Student: The target is a bacterial periplasmic membrane protein: MRNEAMDQEKFAKVEITNADELWEWFAKNHAQDESIWLVTWKAVNRDKYTTRDQVLDALIAYGWIDGRRLKLDDDRTMQLLSKRKQQAWAASYQIRARKLIEDGRMTEHGLAAIEEAKASGKWDEMAHVDALQEPEDLITEIRAWRANEWWSTAAQSYKRNVLRWIAGAKKPETRAKRVTIVAEHAGRGEKVPQY

The starting minibinder is: SNEPLTLDELIQDYFEDALIRKGLADIDPGARAALRARTREAAHAAVAEHRQYLRDQGEDPEEGLEAEFANEIFPAVFEEVLRQ

This is the structural model for those sequences.
């Protein structure tokens, strides 16, 4: 109980009523190490509403990322905003980053976050799934089970699902199991049952 | 302490945001209600599937759900509902 009260006061609350206020906040504060609770008004309050697209544009432009949302009251929510560190880049965030660059709205700080993500592999992690790029361990196991032909003709939607499942493994041993399961089923000419 | 939004609260808020972004904020009230009902039903089904996926892996079914919902589940559900 006492720790919860301290946790609620740990990060500053920053309220906005439009996108410009968020861009101004980042211009002044983007370098701080501390996360914030971004307070925004729900969409029913149209004169104070900042769209999700507008929030994402600003935070990506300055190398930050959104986290979980909490209820503040009946009309407002608060969302954790933090400097981006180790998070993988979802395809939608990559597309938005490219658009920000094209529009001249990306800052050097957002570019630095992208460069760091490319160097650490966090930029490309999910792109392999979306492009149906089989990882080498899966290719090796599919070959070992003599499943190349079946796999080559399997539906793209099935391939995407199992590649996402493999990529979602948090532990190396879990990943290895998933690769084996996918390849073994392919060797029998069948899908993994939950897909 | 502040509480998380419930799934229905998240669905409602993201649905309203999506309508605004698509230029659909002023559609016929009956069509809006039908779209919301289909979106809600599909969102609950998708979340249930995601939770089962995590249970099958021996993980906490609630782990990272809000971020997954915002970034992946709801957008996919809404686009599919709009298609048909």
């Amino acid at each position: 109980m006492r720790n919860e009260a301290m946790d609620q006061e740990k990060f500053a609350k920053v309220e906005i009523t439009n996108a410009d206020e968020l861009w101004e906040w980042f211009a002044k504060n983007h370098a701080q190490d501390e996360s914030i609770w971004l307070v925004t008004w729900k969409a029913v309050n149209r004169d104070k509403y900042t769209t999700r697209d507008q929030v994402l544009d600003a935070l990506i432009a300055y190398g930050w990322i959104d986290g979980r949302r909490l209820k503040l009251d009946d009309d407002r929510t608060m969302q954790l905003l933090s400097k981006r560190k180790q998070q993988a880049w979802a395809a939608s965030y990559q597309i938005r980053a490219r658009k920000l660059i094209e529009d001249g709205r990306m800052t050097e700080h957002g570019l630095a976050a992208i460069e760091e993500a490319k160097a650490s592999g966090k930029w490309d992690e999910m792109a392999h799934v979306d492009a149906l790029q089989e990882p080498e361990d899966l290719i090796t196991e599919i070959r070992a089970w003599r499943a190349n032909e079946w796999w080559s003709t399997a539906a793209q939607s099935y391939k995407r699902n199992v590649l996402r499942w493999i990529a979602g493994a948090k532990k190396p041993e879990t990943r290895a199991k998933r690769v084996t399961i996918v390849a073994e089923h392919a060797g029998r000419g069948e899908k993994v049952p939950q897909y | 302490s502040n509480e998380p939004l419930t799934l229905d609260e998240l669905i409602q808020d993201y649905f309203e945001d999506a309508l605004i972004r698509k230029g659909l904020a002023d559609i016929d009230p009956g069509a809006r209600a039908a779209l919301r009902a289909r979106t809600r039903e599909a969102a609950h089904a998708a979340v249930a599937e995601h939770r089962q996926y995590l249970r099958d892996q021996g993980e906490d079914p609630e782990e990272g759900l809000e971020a997954e919902f915002a970034n992946e589940i709801f957008p996919a559900v809404f686009e599919e509902v709009l298609r048909q």

How does it sit?

Tutor: Every structure and outcome here is computed, not measured. The binder's opening loop lies along the target strand around Leu70. On helix 1, Asp13 and Arg21 form salt bridges with target Arg69 and Asp53, while Asp17 hydrogen-bonds to target Tyr49 and Arg52's backbone.

Student: Is a mutant with alanine in place of Leu5, asparagine in place of Asp13 and methionine in place of Glu59 predicted to bind more strongly?

Tutor: No, it is predicted to bind far more weakly. No reliable placement emerges. Trimming Leu5's strand packing and neutralizing Asp13 may both contribute.

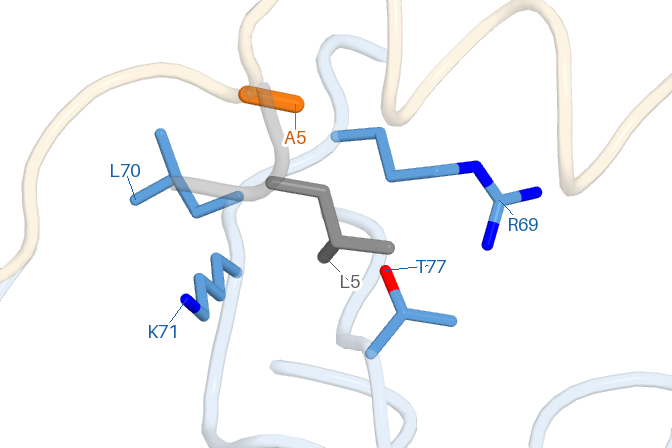
Alanine (orange) in place of Leu5 (gray), with target Arg69, Leu70, Lys71 and Thr77 (blue). Each close-up shows one of several predicted models, with close polar atoms joined by dashes; the discussion ignores those that don't recur across predictions.

Student: Do methionine in place of Ser1, valine in place of Tyr14 and tyrosine in place of Gln57 disrupt association?

Tutor: Yes, predicted association weakens. Tyr57 gains packing against target Ile181, Val192 and Pro193, but Leu5 leaves target Leu70. The contacts offer no clear explanation.

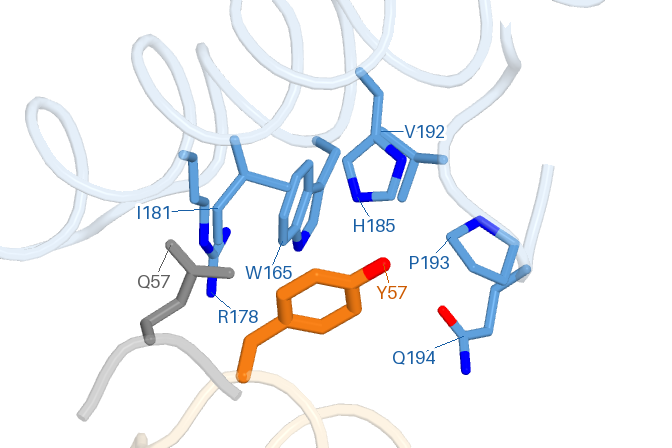
Tyrosine in place of Gln57, with target Ile181, Val192 and Pro193.

Student: How do arginine in place of Asp17, glutamine in place of Arg21 and glycine in place of Ala70 compare with the baseline?

Tutor: They probably underperform it. The pose is uncertain; arginine plausibly cannot replace Asp17 as a hydrogen-bond acceptor beside the target's positive Arg52.

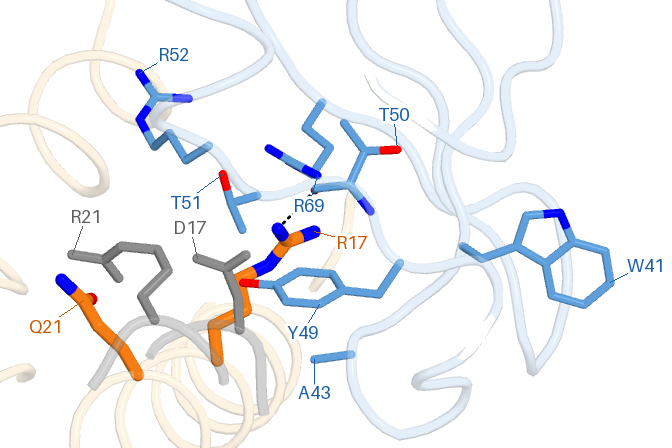
Arginine in place of Asp17 and glutamine in place of Arg21, with target Tyr49 and Arg52.

Student: Do glutamate in place of Arg21, leucine in place of Glu59 and tyrosine in place of Glu68 improve or worsen binding?

Tutor: They greatly improve predicted binding, making this the baseline. In a shifted pose, Glu21 hydrogen-bonds to the backbone of target Arg52 and Asp53, despite the latter's like charge. Leu59 rests against target Lys177 and Ile181, and Tyr68 hydrogen-bonds to target Tyr195. Any of these could contribute.

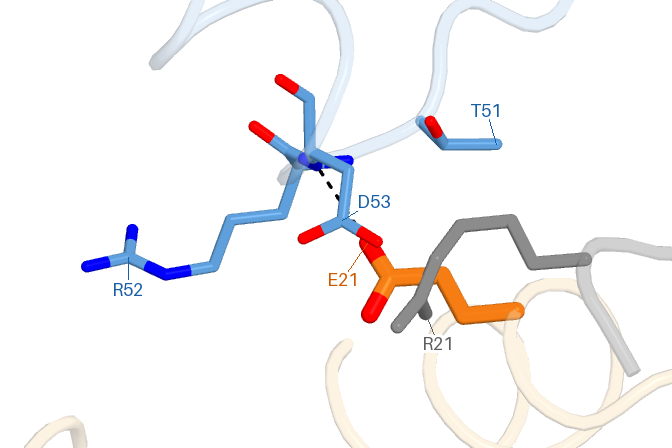
Glutamate in place of Arg21, with target Thr51, Arg52 and Asp53.

Student: With valine in place of Leu5, glutamate in place of Gln57 and glutamate in place of Tyr68, is binding tighter?

Tutor: No, modelled binding is weaker. The edited positions lose target Thr77, Ile181 and Tyr195 respectively, and Glu21's backbone bonds vanish as the binder moves.

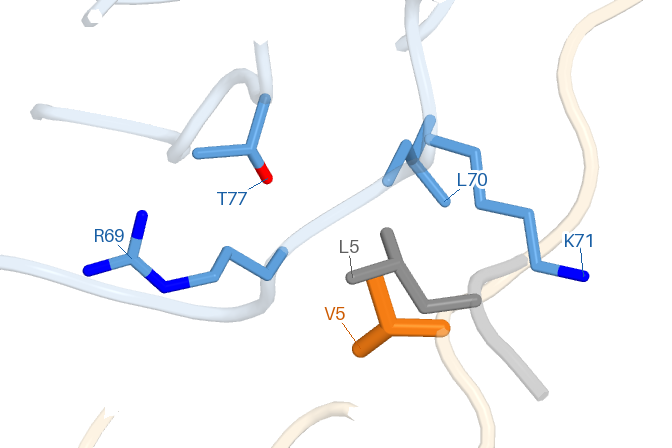
Valine in place of Leu5, with target Arg69, Leu70, Lys71 and Thr77.

Student: True or false: glycine in place of Asn2, arginine in place of Glu21 and tyrosine in place of His50 would cost binding.

Tutor: True, a large loss is predicted. Gly2 gives up packing on target Leu70 and Met78, and Arg21 lacks glutamate's backbone bonds. Tyr50's new hydrogen bond to target Trp165 apparently cannot compensate.

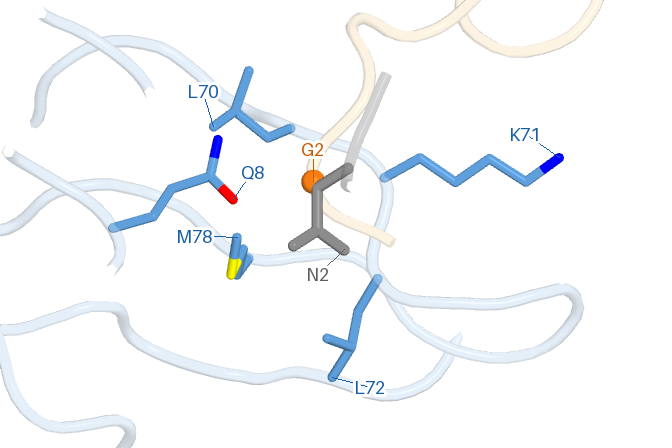
Glycine in place of Asn2, with target Leu70, Lys71 and Met78.

Student: Should serine in place of Glu3, leucine in place of Asp17 and tryptophan in place of Gln57 strengthen binding?

Tutor: No, expected binding is far weaker. The mutant has no dependable pose, perhaps partly because leucine cannot make Asp17's hydrogen bonds.

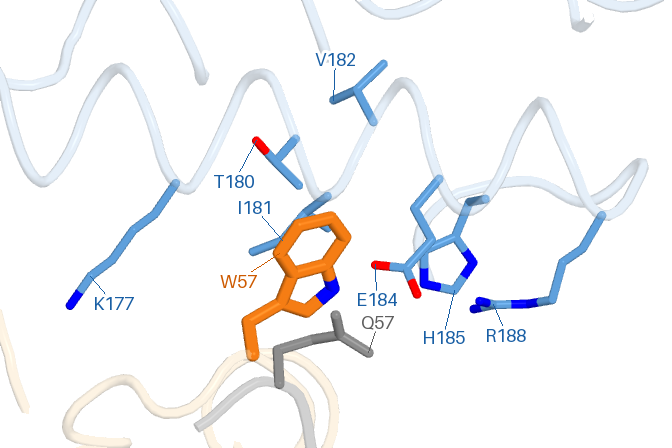
Tryptophan in place of Gln57, overlaid on the baseline pose, with target Ile181 and His185.

Student: Do leucine in place of Glu21, tyrosine in place of Gln57 and glutamine in place of Glu63 disrupt association?

Tutor: Yes, severely, in the prediction. Nonpolar Leu21 loses the backbone bonds and merely grazes target Thr51. Tyr57 leaves target Ile181, and Gln63 drops the hydrogen bond to target Thr174.

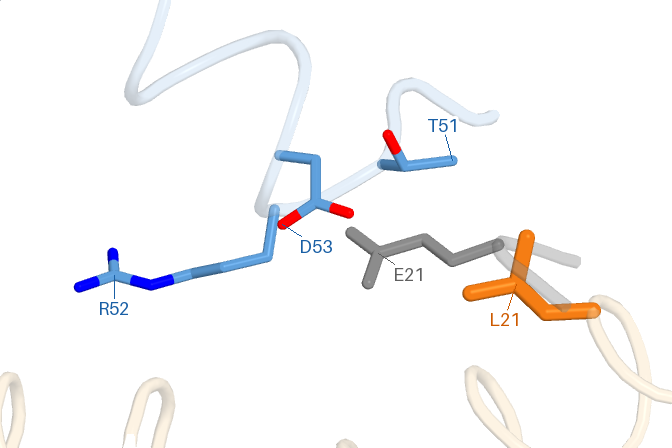
Leucine in place of Glu21, with target Thr51, Arg52 and Asp53.

Student: Evaluate leucine in place of Asn2, glutamate in place of Pro4 and phenylalanine in place of Glu66.

Tutor: They probably fall far below the baseline. The binder shifts, positions 2 and 4 lose target Leu70, and Glu3 and position 66 lose bonds to the target's backbone, suggesting that this strand is an important anchor.

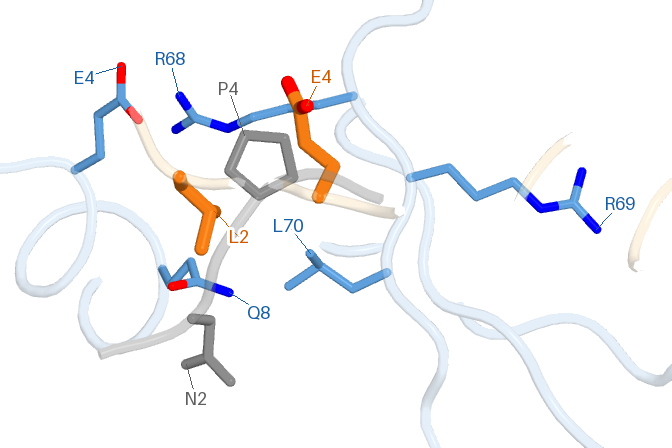
Leucine in place of Asn2 and glutamate in place of Pro4, old binder overlaid on the new pose, with target Arg68 and Leu70.

Student: Do aspartate in place of Asn2, arginine in place of Glu16 and glutamate in place of Asp17 improve or worsen binding?

Tutor: They sharply worsen predicted binding. No convincing pose remains. Glutamate keeps Asp17's charge, so length may matter there, though the other edits could be responsible.

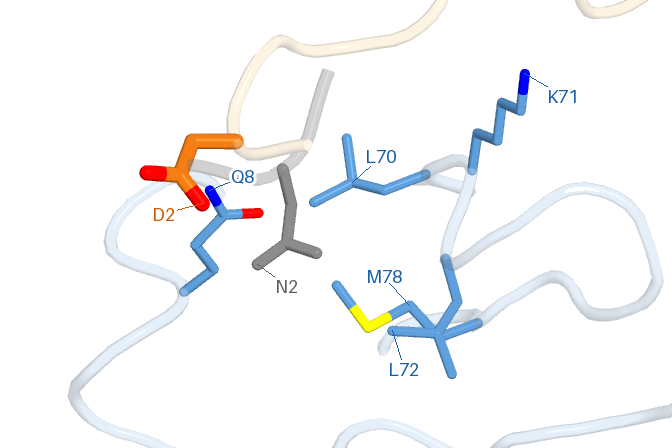
Aspartate in place of Asn2, with target Leu70, Lys71 and Met78.

Student: With proline in place of Asn2, tyrosine in place of Asp13 and proline in place of Ala67, is binding tighter?

Tutor: Yes, computed binding is much tighter, and this becomes the baseline. Pro2 keeps the packing on target Leu70 and Met78, and Pro67 meets target Gly67. Tyr13 trades a salt bridge for hydrogen bonding and packing with target Arg69, also reaching target Thr77. The pose shifts, with Tyr68 now against target Ala90, Met126 and Val129 and hydrogen-bonded to target Asp130. The rings may fit more snugly, but no edit is isolated.

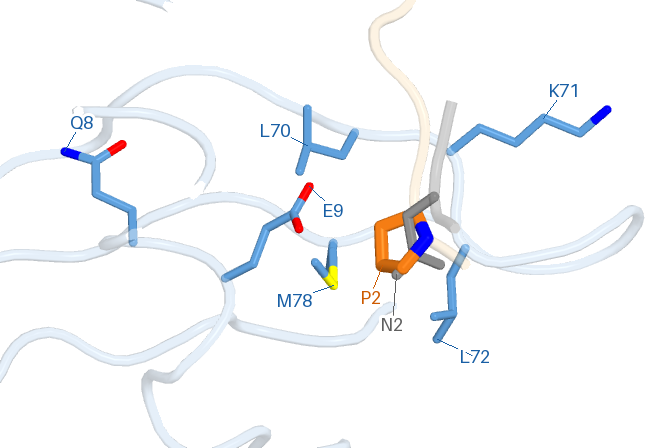
Proline in place of Asn2, with target Leu70 and Met78.

Student: True or false: glycine in place of Tyr53, phenylalanine in place of Asp60 and arginine in place of Tyr68 would cost binding.

Tutor: True, predicted binding drops. Gly53 loses target His128 and Arg164, Phe60 only brushes target Tyr195, and Arg68 leaves a largely nonpolar patch that presumably suits tyrosine better.

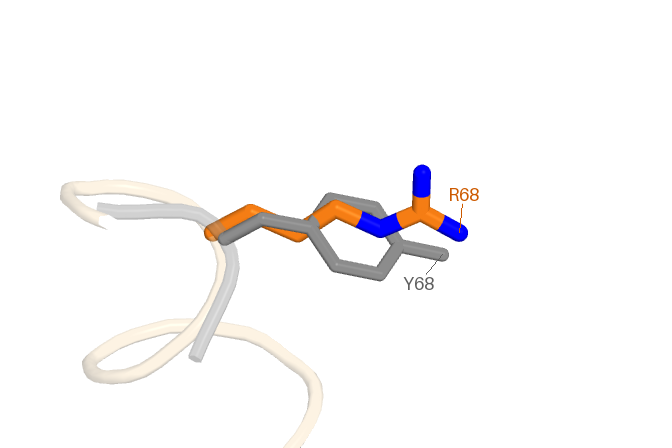
Arginine in place of Tyr68, old binder overlaid on the new pose, with no target residue close enough to draw.

Student: Should glutamate in place of Tyr13, phenylalanine in place of Pro67 and phenylalanine in place of Tyr68 strengthen binding?

Tutor: No, it is expected to weaken. Glu13 loses target Arg69, Phe67 loses target Gly67, and Phe68 makes no lasting contact. Tyr68's hydroxyl may matter, or the accompanying edits may displace the ring.

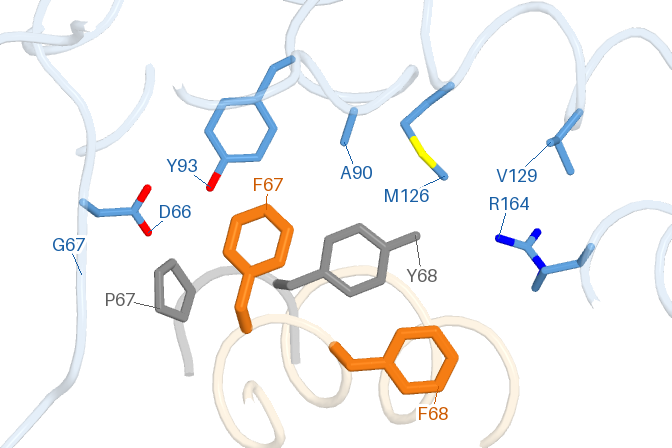
Phenylalanine in place of both Pro67 and Tyr68, with target Gly67, Ala90, Met126 and Val129.

Student: Do glutamine in place of Glu21, tyrosine in place of Ala70 and alanine in place of Glu72 disrupt association?

Tutor: Yes, modelled association suffers badly. Gln21 retains packing but loses the backbone bonds, and Ala72 loses target Ala90 and Ser92. These losses seem to outweigh Tyr70's new hydrogen bonds to target Asp66 and Gly67.

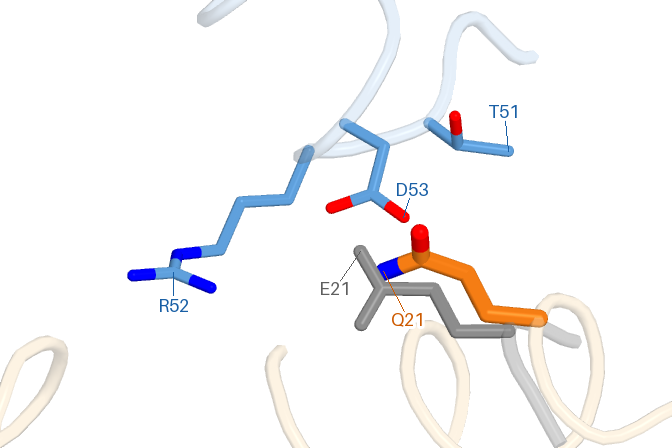
Glutamine in place of Glu21, old binder overlaid on the new pose, with target Thr51, Arg52 and Asp53.

Student: How do phenylalanine in place of Asp17, glutamate in place of His50 and methionine in place of Tyr68 compare with the baseline?

Tutor: They probably underperform it by far. The placement is unresolved, possibly because all three replaced side chains made hydrogen bonds, including His50's to target Arg164.

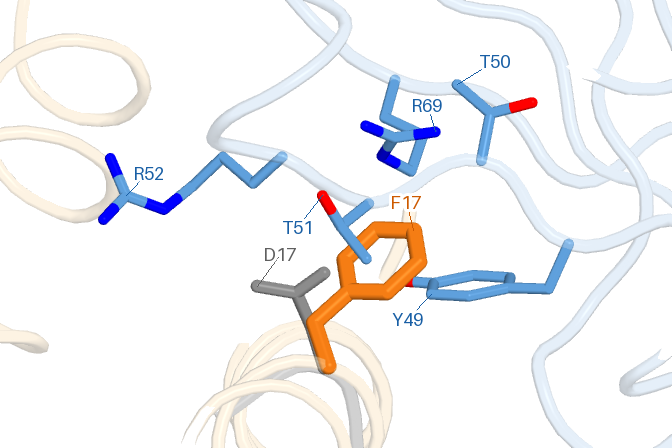
Phenylalanine in place of Asp17, overlaid on the baseline pose, with target Tyr49 and Arg52.

Student: Which design comes out best?

Tutor: The one carrying Pro2, Tyr13, Glu21, Leu59, Pro67 and Tyr68, predicted to bind far better than the start: SPEPLTLDELIQYYFEDALIEKGLADIDPGARAALRARTREAAHAAVAEHRQYLRDQGLDPEEGLEPYFANEIFPAVFEEVLRQ

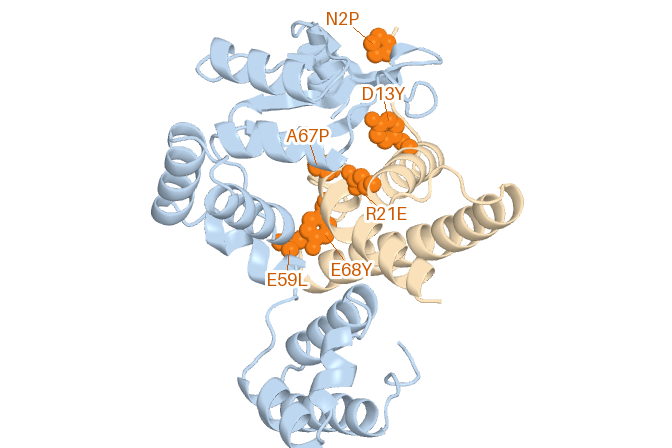
The final complex, target pale blue and binder pale orange, with changed side chains as orange spheres.

Student: What does this target want from a binder?

Tutor: The predictions favor packing along the target's Arg69 to Lys71 strand, supplied by Pro2, Leu5 and aromatic Tyr13. They favor carboxylates at the backbone around target Arg52: short Asp17 and longer Glu21. On helix 3, they favor compact Pro67, Tyr68's ring and hydroxyl, and Glu72 hydrogen-bonding to target Ser92.

Because edits come in groups, these preferences are inferences. Still, the predictions argue against replacing Asp17, Glu21 or Tyr68, shortening Leu5, or giving up bonds to the target's backbone for new contacts elsewhere.